# Shaping a minibinder against a DUF3795 protein

The target is a DUF3795 domain-containing protein from delta proteobacterium NaphS2, possibly just one domain of it.

Target sequence: MDNETLKIMSSPCGLPCFHCAAYLAREDPEILERLVSTLGVSPDKATCKGCRPQNGKIPLVNPKRTCEIVLCTNKKGIDFCHECDDFPCERFQPYADQAHFPHNMKMYQLCMMKKLGFEAWAENNAAQIWDTYRTVPFSFDNILY

Starting binder: SKEYEEIKKEAERVYEEIKSKPELSKEEIKSYQNQFWRLIKKAKSIDSLELLIIISHAADQAL

The two are predicted to dock like this:
Amino acid sequence: MDNETLKIMSSPCGLPCFHCAAYLAREDPEILERLVSTLGVSPDKATCKGCRPQNGKIPLVNPKRTCEIVLCTNKKGIDFCHECDDFPCERFQPYADQAHFPHNMKMYQLCMMKKLGFEAWAENNAAQIWDTYRTVPFSFDNILY
Amino acid sequence: SKEYEEIKKEAERVYEEIKSKPELSKEEIKSYQNQFWRLIKKAKSIDSLELLIIISHAADQAL
Repeated sequence: MDNETLKIMSSPCGLPCFHCAAYLAREDPEILERLVSTLGVSPDKATCKGCRPQNGKIPLVNPKRTCEIVLCTNKKGIDFCHECDDFPCERFQPYADQAHFPHNMKMYQLCMMKKLGFEAWAENNAAQIWDTYRTVPFSFDNILY
Repeated sequence: SKEYEEIKKEAERVYEEIKSKPELSKEEIKSYQNQFWRLIKKAKSIDSLELLIIISHAADQAL
């Protein structure tokens, strides 16, 4: 996948749509079945084309509202929140936007992207962070790179 | 830098304090969220991406 395609399949909030289960479920029946079971939704509502192609309208997250991060970054003419002088803003407070899942993986991904550059992050780190964020034991001494 | 180490040490103290408790009240959770947010703002003020990564991950793992 080329760099421009990877950027389109990456959320302005730093989440890698190209590795997201809802995105992958579009073409993988096993992932789709697991999502349907986990989320309790019909199969036609369990998939996502990505935050940018859907203009921040993600029914799985909020069926009635457009993502405010997508709206904000579009208004500012930036591709990612780490490009904003106010980053990290109030939208990145721990637990600011939900309860059950690690919602601040967004800050982690954006900071890694900024530190390493988009290409290196997309190719080497985004998927690894996504897969291990909740499962690898946390340590202050095990700082990435 | 000395500021980096001080911020990291305070984040470690907050994390360990939370982990030492069998459970937290809603008020305690909010207080700890505010403490992590203050530390995130300090990390921002010294432009430390590493501290932003560490503190955000610590907060999600502790709370």

The site combines a helix bearing M107, Y108 and C111 with loops around P88, P94 and F140. Facing it is a three-helix minibinder of 63 residues, so all higher residue numbers belong to the target. Every structure and outcome here is computed rather than measured. Each trial is compared with the baseline, the best design so far.

## K8Y, I40L, L52V and A58R

Binder K8 hydrogen-bonds to the backbone of target F140, I40 touches P94 and M107, L52 meets P88, M107 and C111, and A58 faces F138 and F140. What happens when all four change?

The modelled interaction gets much weaker. L40 keeps its partners, but V52 loses P88, Y8 loses steady contact and R58 only grazes F138. Helix 1 largely releases F140, perhaps because charged arginine suits this aromatic patch poorly.

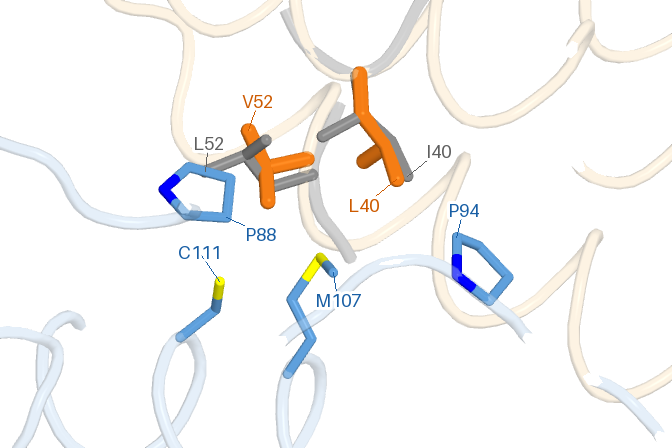
Binder mutations L52V and I40L near P88, P94, M107 and C111, with old side chains gray, new ones orange and target residues blue. These views use one predicted model apiece and draw its polar contacts as dashes; the text follows the consensus of the predictions, so the two can differ.

## K8F, L49I, H57Q and A58L

L49 lies against target C111, K114 and K115, while H57 touches Y108, Y133 and F138. How do substitutions here fare alongside hydrophobic replacements for K8 and A58, both neighbors of F140?

Predicted binding is about unchanged, and the baseline stays. F8 and L58 both touch F140, I49 keeps only C111, and Q57 trades a backbone hydrogen bond with Y133 for one with L144. Gains and losses may cancel.

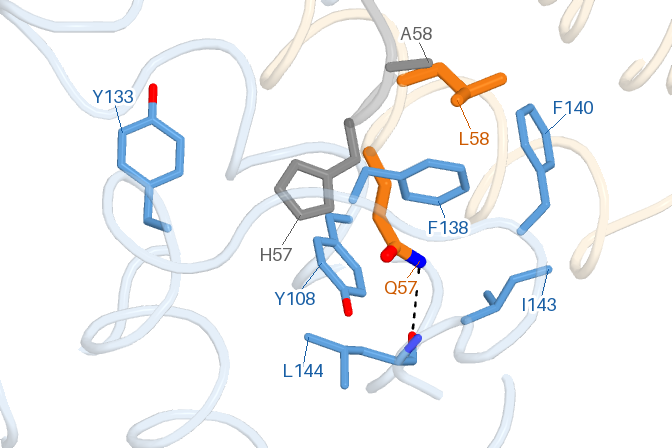
H57Q and A58L with target Y108, Y133, F138, F140 and L144.

## E50V

E50, in helix 3, forms a salt bridge with target K115. What does valine do in its place?

It is predicted to diminish binding. V50 touches M112, the binder shifts, and its K44 loses a hydrogen bond to the D86 backbone. The hydrophobic contact apparently does not repay the lost charge pair and altered pose.

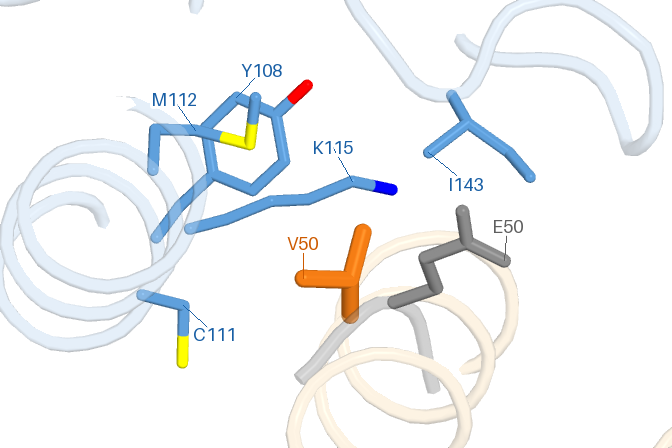
E50V near target M112 and K115.

## Q33H

Q33, in helix 2, rests against target Y95. How does histidine compare?

It comes out far behind in the prediction. H33 still touches Y95, but the binder moves, and its K8 and A11 lose packing against F140. The rigid ring may force that shift, though the local contacts offer little explanation.

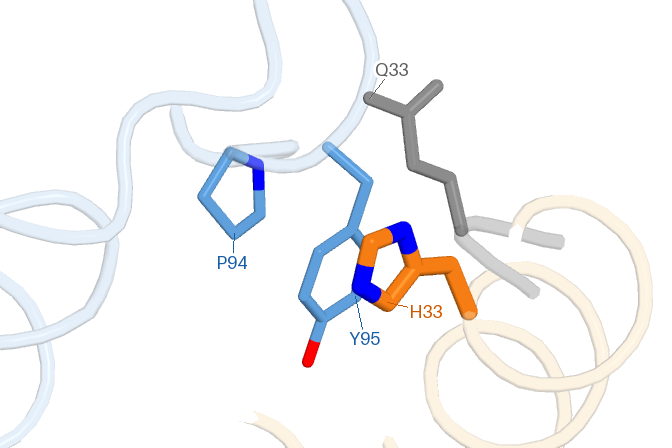
Q33H beside target P94 and Y95.

## L49A

L49 spans target C111, K114 and K115. What follows from trimming it to alanine?

The prediction hardly moves, so the baseline stands. A49 merely brushes C111, while hydrogen bonds rearrange elsewhere. Leucine's bulk seems dispensable here.

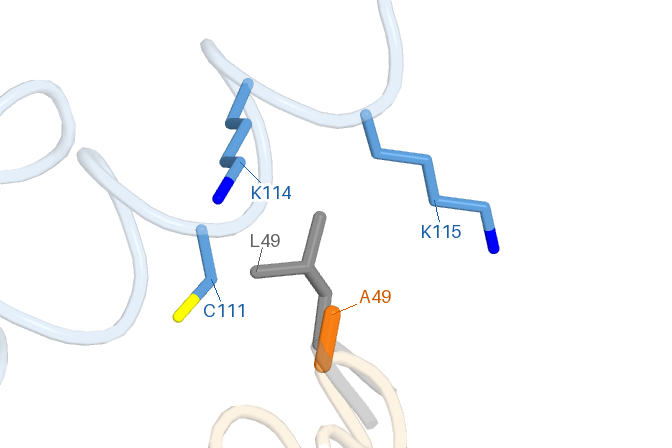
L49A with target C111, K114 and K115.

## Y15L, L49K, D60Q and L63I

Y15 touches target F138 and F140, L49 neighbors K114, D60 hydrogen-bonds to N104 and Y133, and terminal L63 has no steady partner. What is their combined replacement worth?

The variant is expected to bind about as well and is not kept. L15 loses contact, K49 nears the like charge of K114, and I63 grazes the P94 loop. Q60 loses the hydrogen bonds but reaches M105 and Y108, which may partly compensate.

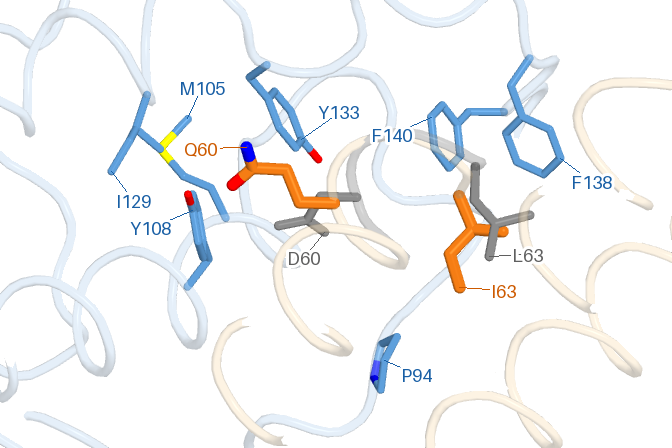
D60Q and L63I near target P94, M105, Y108 and Y133, with the old binder laid onto the new pose.

## E12V, L52V, A58R and Q61N

E12 touches target F140 near the like-charged D141, L52 contacts P88, M107 and C111, and A58 and Q61 meet F138. Where do these four mutations lead?

The design scores below the baseline in the prediction. The pose shifts, V12 and V52 have no steady partners, R58 misses F140, and N61 only skims V136 and F138. Lost packing is a plausible cause, though no mutation is isolated.

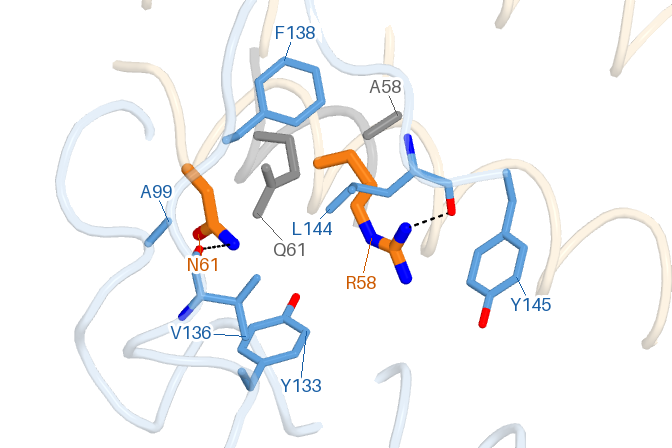
A58R and Q61N near target V136 and F138, with the old binder laid onto the new pose.

## K30R

K30, in helix 2, has no steady contact with the target. Does exchanging one positive side chain for another matter?

The mutation is predicted to boost binding and joins the baseline. R30 has no steady partner in this model either. Binder S56 gains a backbone hydrogen bond to Y133, but the contacts do not clearly explain the improvement.

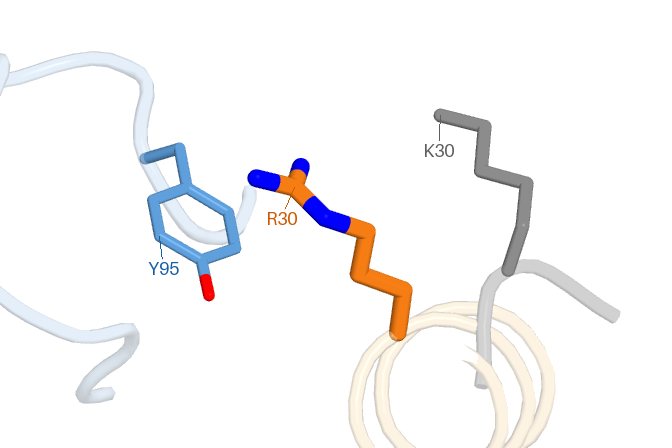
K30R with target Y95.

## R30Y, E50R, H57L and Q61D

In this baseline, R30 lacks a steady partner, E50 touches target I143, H57 hydrogen-bonds to the Y133 backbone, and Q61 to the backbones of Y133, R134 and V136. How does this set perform?

It is expected to be a much weaker binder. No reliable pose emerges, so its contacts are unknown. Leucine's side chain cannot hydrogen-bond, and aspartate cannot donate to backbone carbonyls, either of which might contribute.

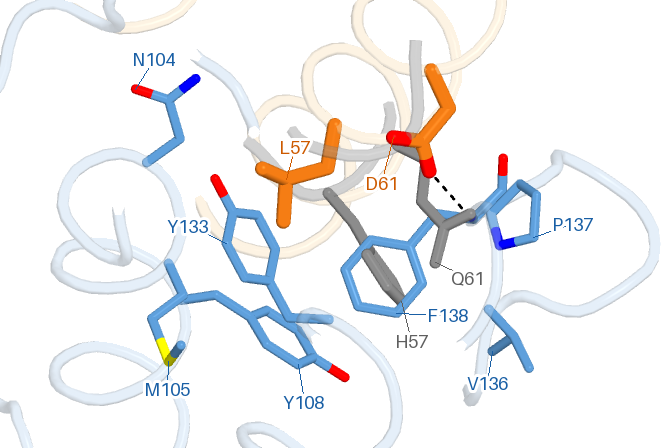
H57L and Q61D with target Y108, Y133, V136 and F138.

## E12Y, L52I, H57F and D60M

E12 meets target F140, L52 touches P88 and C111, and H57 and D60 both hydrogen-bond to Y133. What comes of a more hydrophobic face?

Modelled binding stays roughly level, leaving the baseline in place. Y12 adds F138, I52 adds M107, F57 reaches I143, and M60 reaches M105 and Y108. Broader packing probably offsets the lost hydrogen bonds.

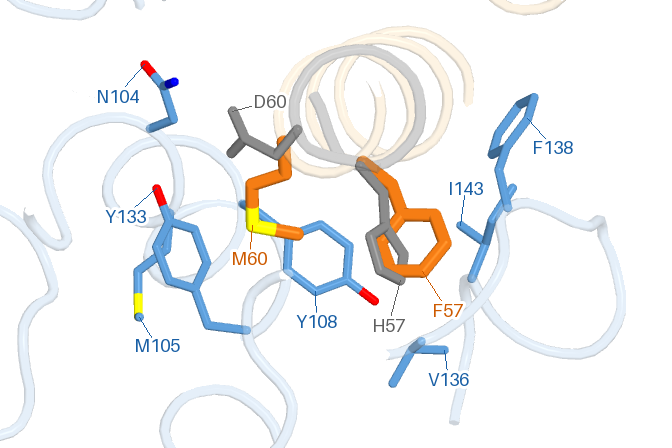
H57F and D60M among target N104, M105, Y108, Y133, F138 and I143.

## E12Q, L49D, L52I and I53M

E12 sits near target D141, L49 touches K114, L52 meets P88 and C111, and I53 contacts Y108, C111, M112, K115 and I143. What do these replacements do together?

The modelled interaction gets stronger, and all four enter the baseline. Q12 keeps F140 without the charge repulsion, and D49 forms a salt bridge with K114. I52 and M53 preserve most of the packing. Better charge matching is a likely reason, although no single mutation can take the credit.

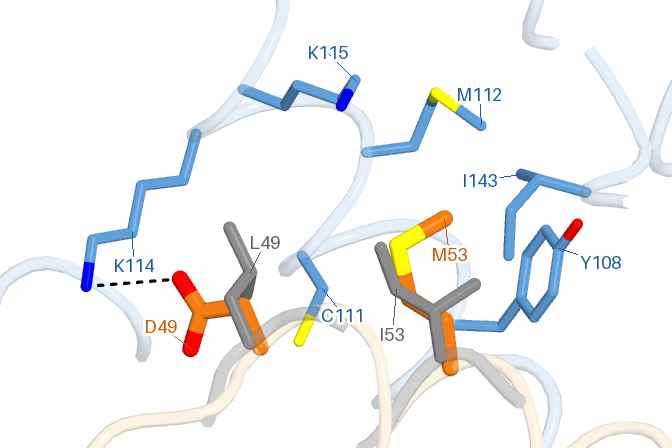
I53M and L49D with target Y108, C111, M112, K114 and I143.

## A58Q

A58 nestles against target F138 and F140. What is the effect of glutamine alone?

The variant comes out behind in the prediction. Q58 touches only F138, binder A11 loses F140, and K8 loses its bonds to F140 and D141. Since leucine was tolerated in combination, polarity may matter more than size alone.

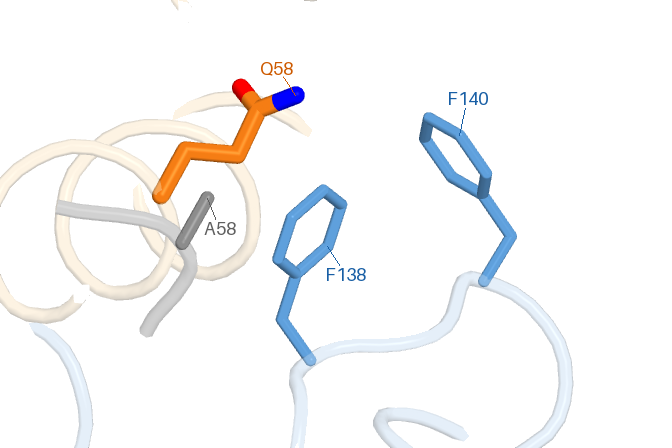
A58Q beside target F138 and F140.

## I40L, D49L, M53L and H57K

I40 touches target M107, D49 pairs with K114, M53 reaches I143, and H57 lies among Y108, Y133 and F138. How does the design respond?

Predicted binding falls sharply. L40 adds P94 and K57 keeps the aromatic neighbors, but L49 forfeits the salt bridge and L53 loses I143. Those losses, or a positive charge among the rings, could be responsible.

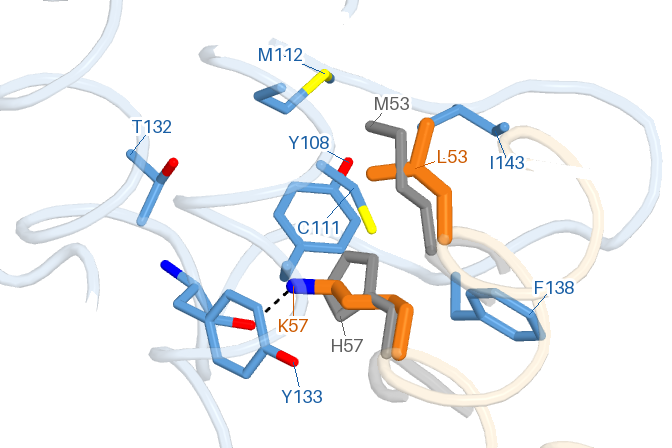
H57K and M53L with target Y108, M112, Y133, F138 and I143.

## I40K, K41Y, M53L and A58W

I40 contacts target M107, K41 grazes E90, M53 lies along the Y108 helix, and A58 faces F138 and F140. What does this combination yield?

It scores far below the baseline in the prediction, with no dependable pose to inspect. Lysine against hydrophobic M107, or bulky tryptophan in alanine's space, might disrupt the fit.

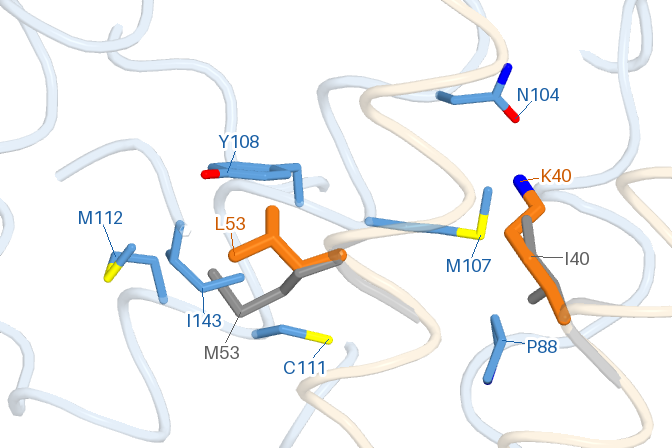
M53L and I40K near target M107, Y108 and M112, with the variant laid onto the earlier design's pose.

## D60I

D60 hydrogen-bonds to target N104, M105, Y133 and R134. How does isoleucine fare there?

It is expected to be a weaker binder. I60 touches N104, Y133 and R134 without those bonds. Unlike the glutamine and methionine tolerated in earlier combinations, it does not reach M105 or Y108, so it may lack compensating packing.

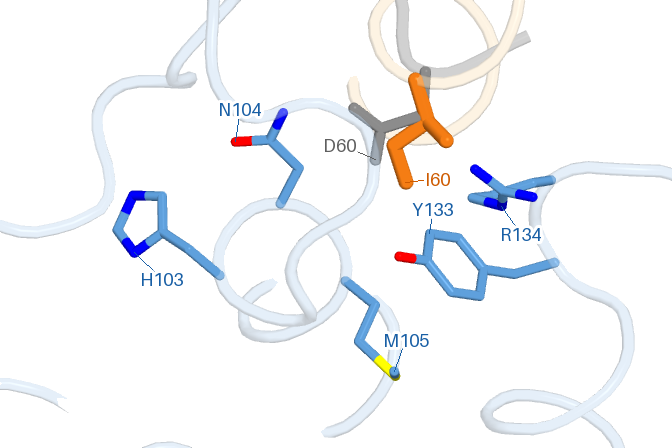
D60I with target N104, M105, Y133 and R134.

## K8W, I52F, M53F and Q61L

K8 bonds to target F140 and D141, I52 and M53 flank C111, and Q61 hydrogen-bonds to the Y133 and V136 backbones. What do three aromatics and a leucine bring?

They are predicted to diminish binding greatly. F52 adds F87 and M107, and F53 trades I143 for Y145, while W8 and L61 lose their polar bonds. Extra bulk apparently cannot replace those bonds and may crowd the interface.

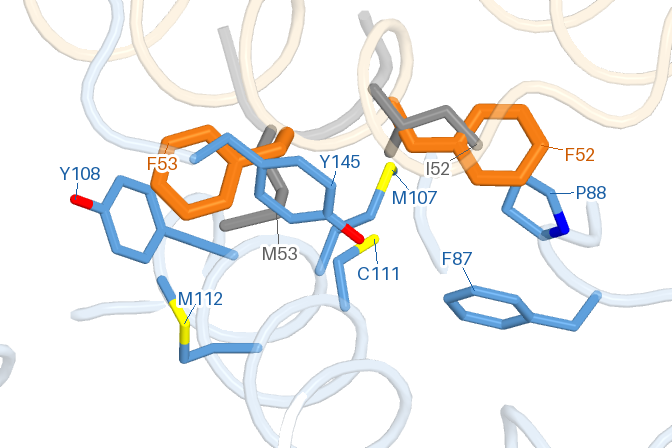
M53F and I52F with target F87, P88, M107, Y108, C111 and Y145.

## I29K

I29, in helix 2, only brushes target Y95. What does lysine change?

The prediction is essentially the same, and the mutation is not kept. K29 grazes A96 instead, suggesting a peripheral position that contributes little.

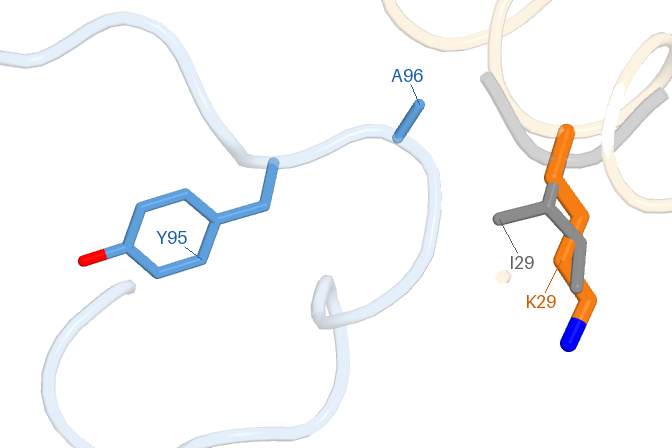
I29K near target Y95 and A96.

## What this target wants from a binder

The best design carries E12Q, K30R, L49D, L52I and I53M, and is predicted to bind far better than the start.

Final binder: SKEYEEIKKEAQRVYEEIKSKPELSKEEIRSYQNQFWRLIKKAKSIDSDELIMIISHAADQAL

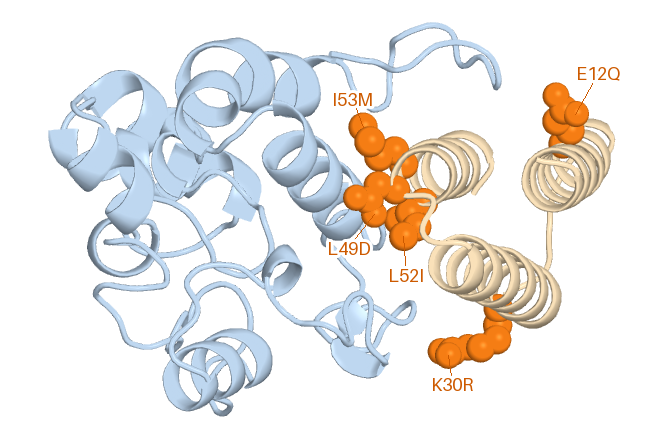
The final complex, with the target pale blue, the binder pale orange and side chains that differ from the start as orange spheres.

The predictions favor a hydrophobic center on helix 3, with I52 and M53 against the target's C111 region and H57 among Y108, Y133 and F138. Binder A11, Y15, I54 and A58 gather around target F140, and position 58 seems to suit a small or moderate nonpolar side chain. On helix 2, W37, I40 and K44 cover the P88 loop and M107, although W37 and K44 are never varied.

Around this center, the models favor matched polar groups: K8 by target D141, neutral Q12, D49 opposite K114, and hydrogen bonding from D60 and Q61. The support for Q12 and D49 comes from one joint change. Arginine is preferred at 30 for unclear reasons, while 29 and 49 tolerate substitution.

The predictions argue against histidine at 33, valine at 50, isoleucine at 60 and long polar side chains at 58. Added bulk that sacrifices polar bonds brings no predicted gain in these trials.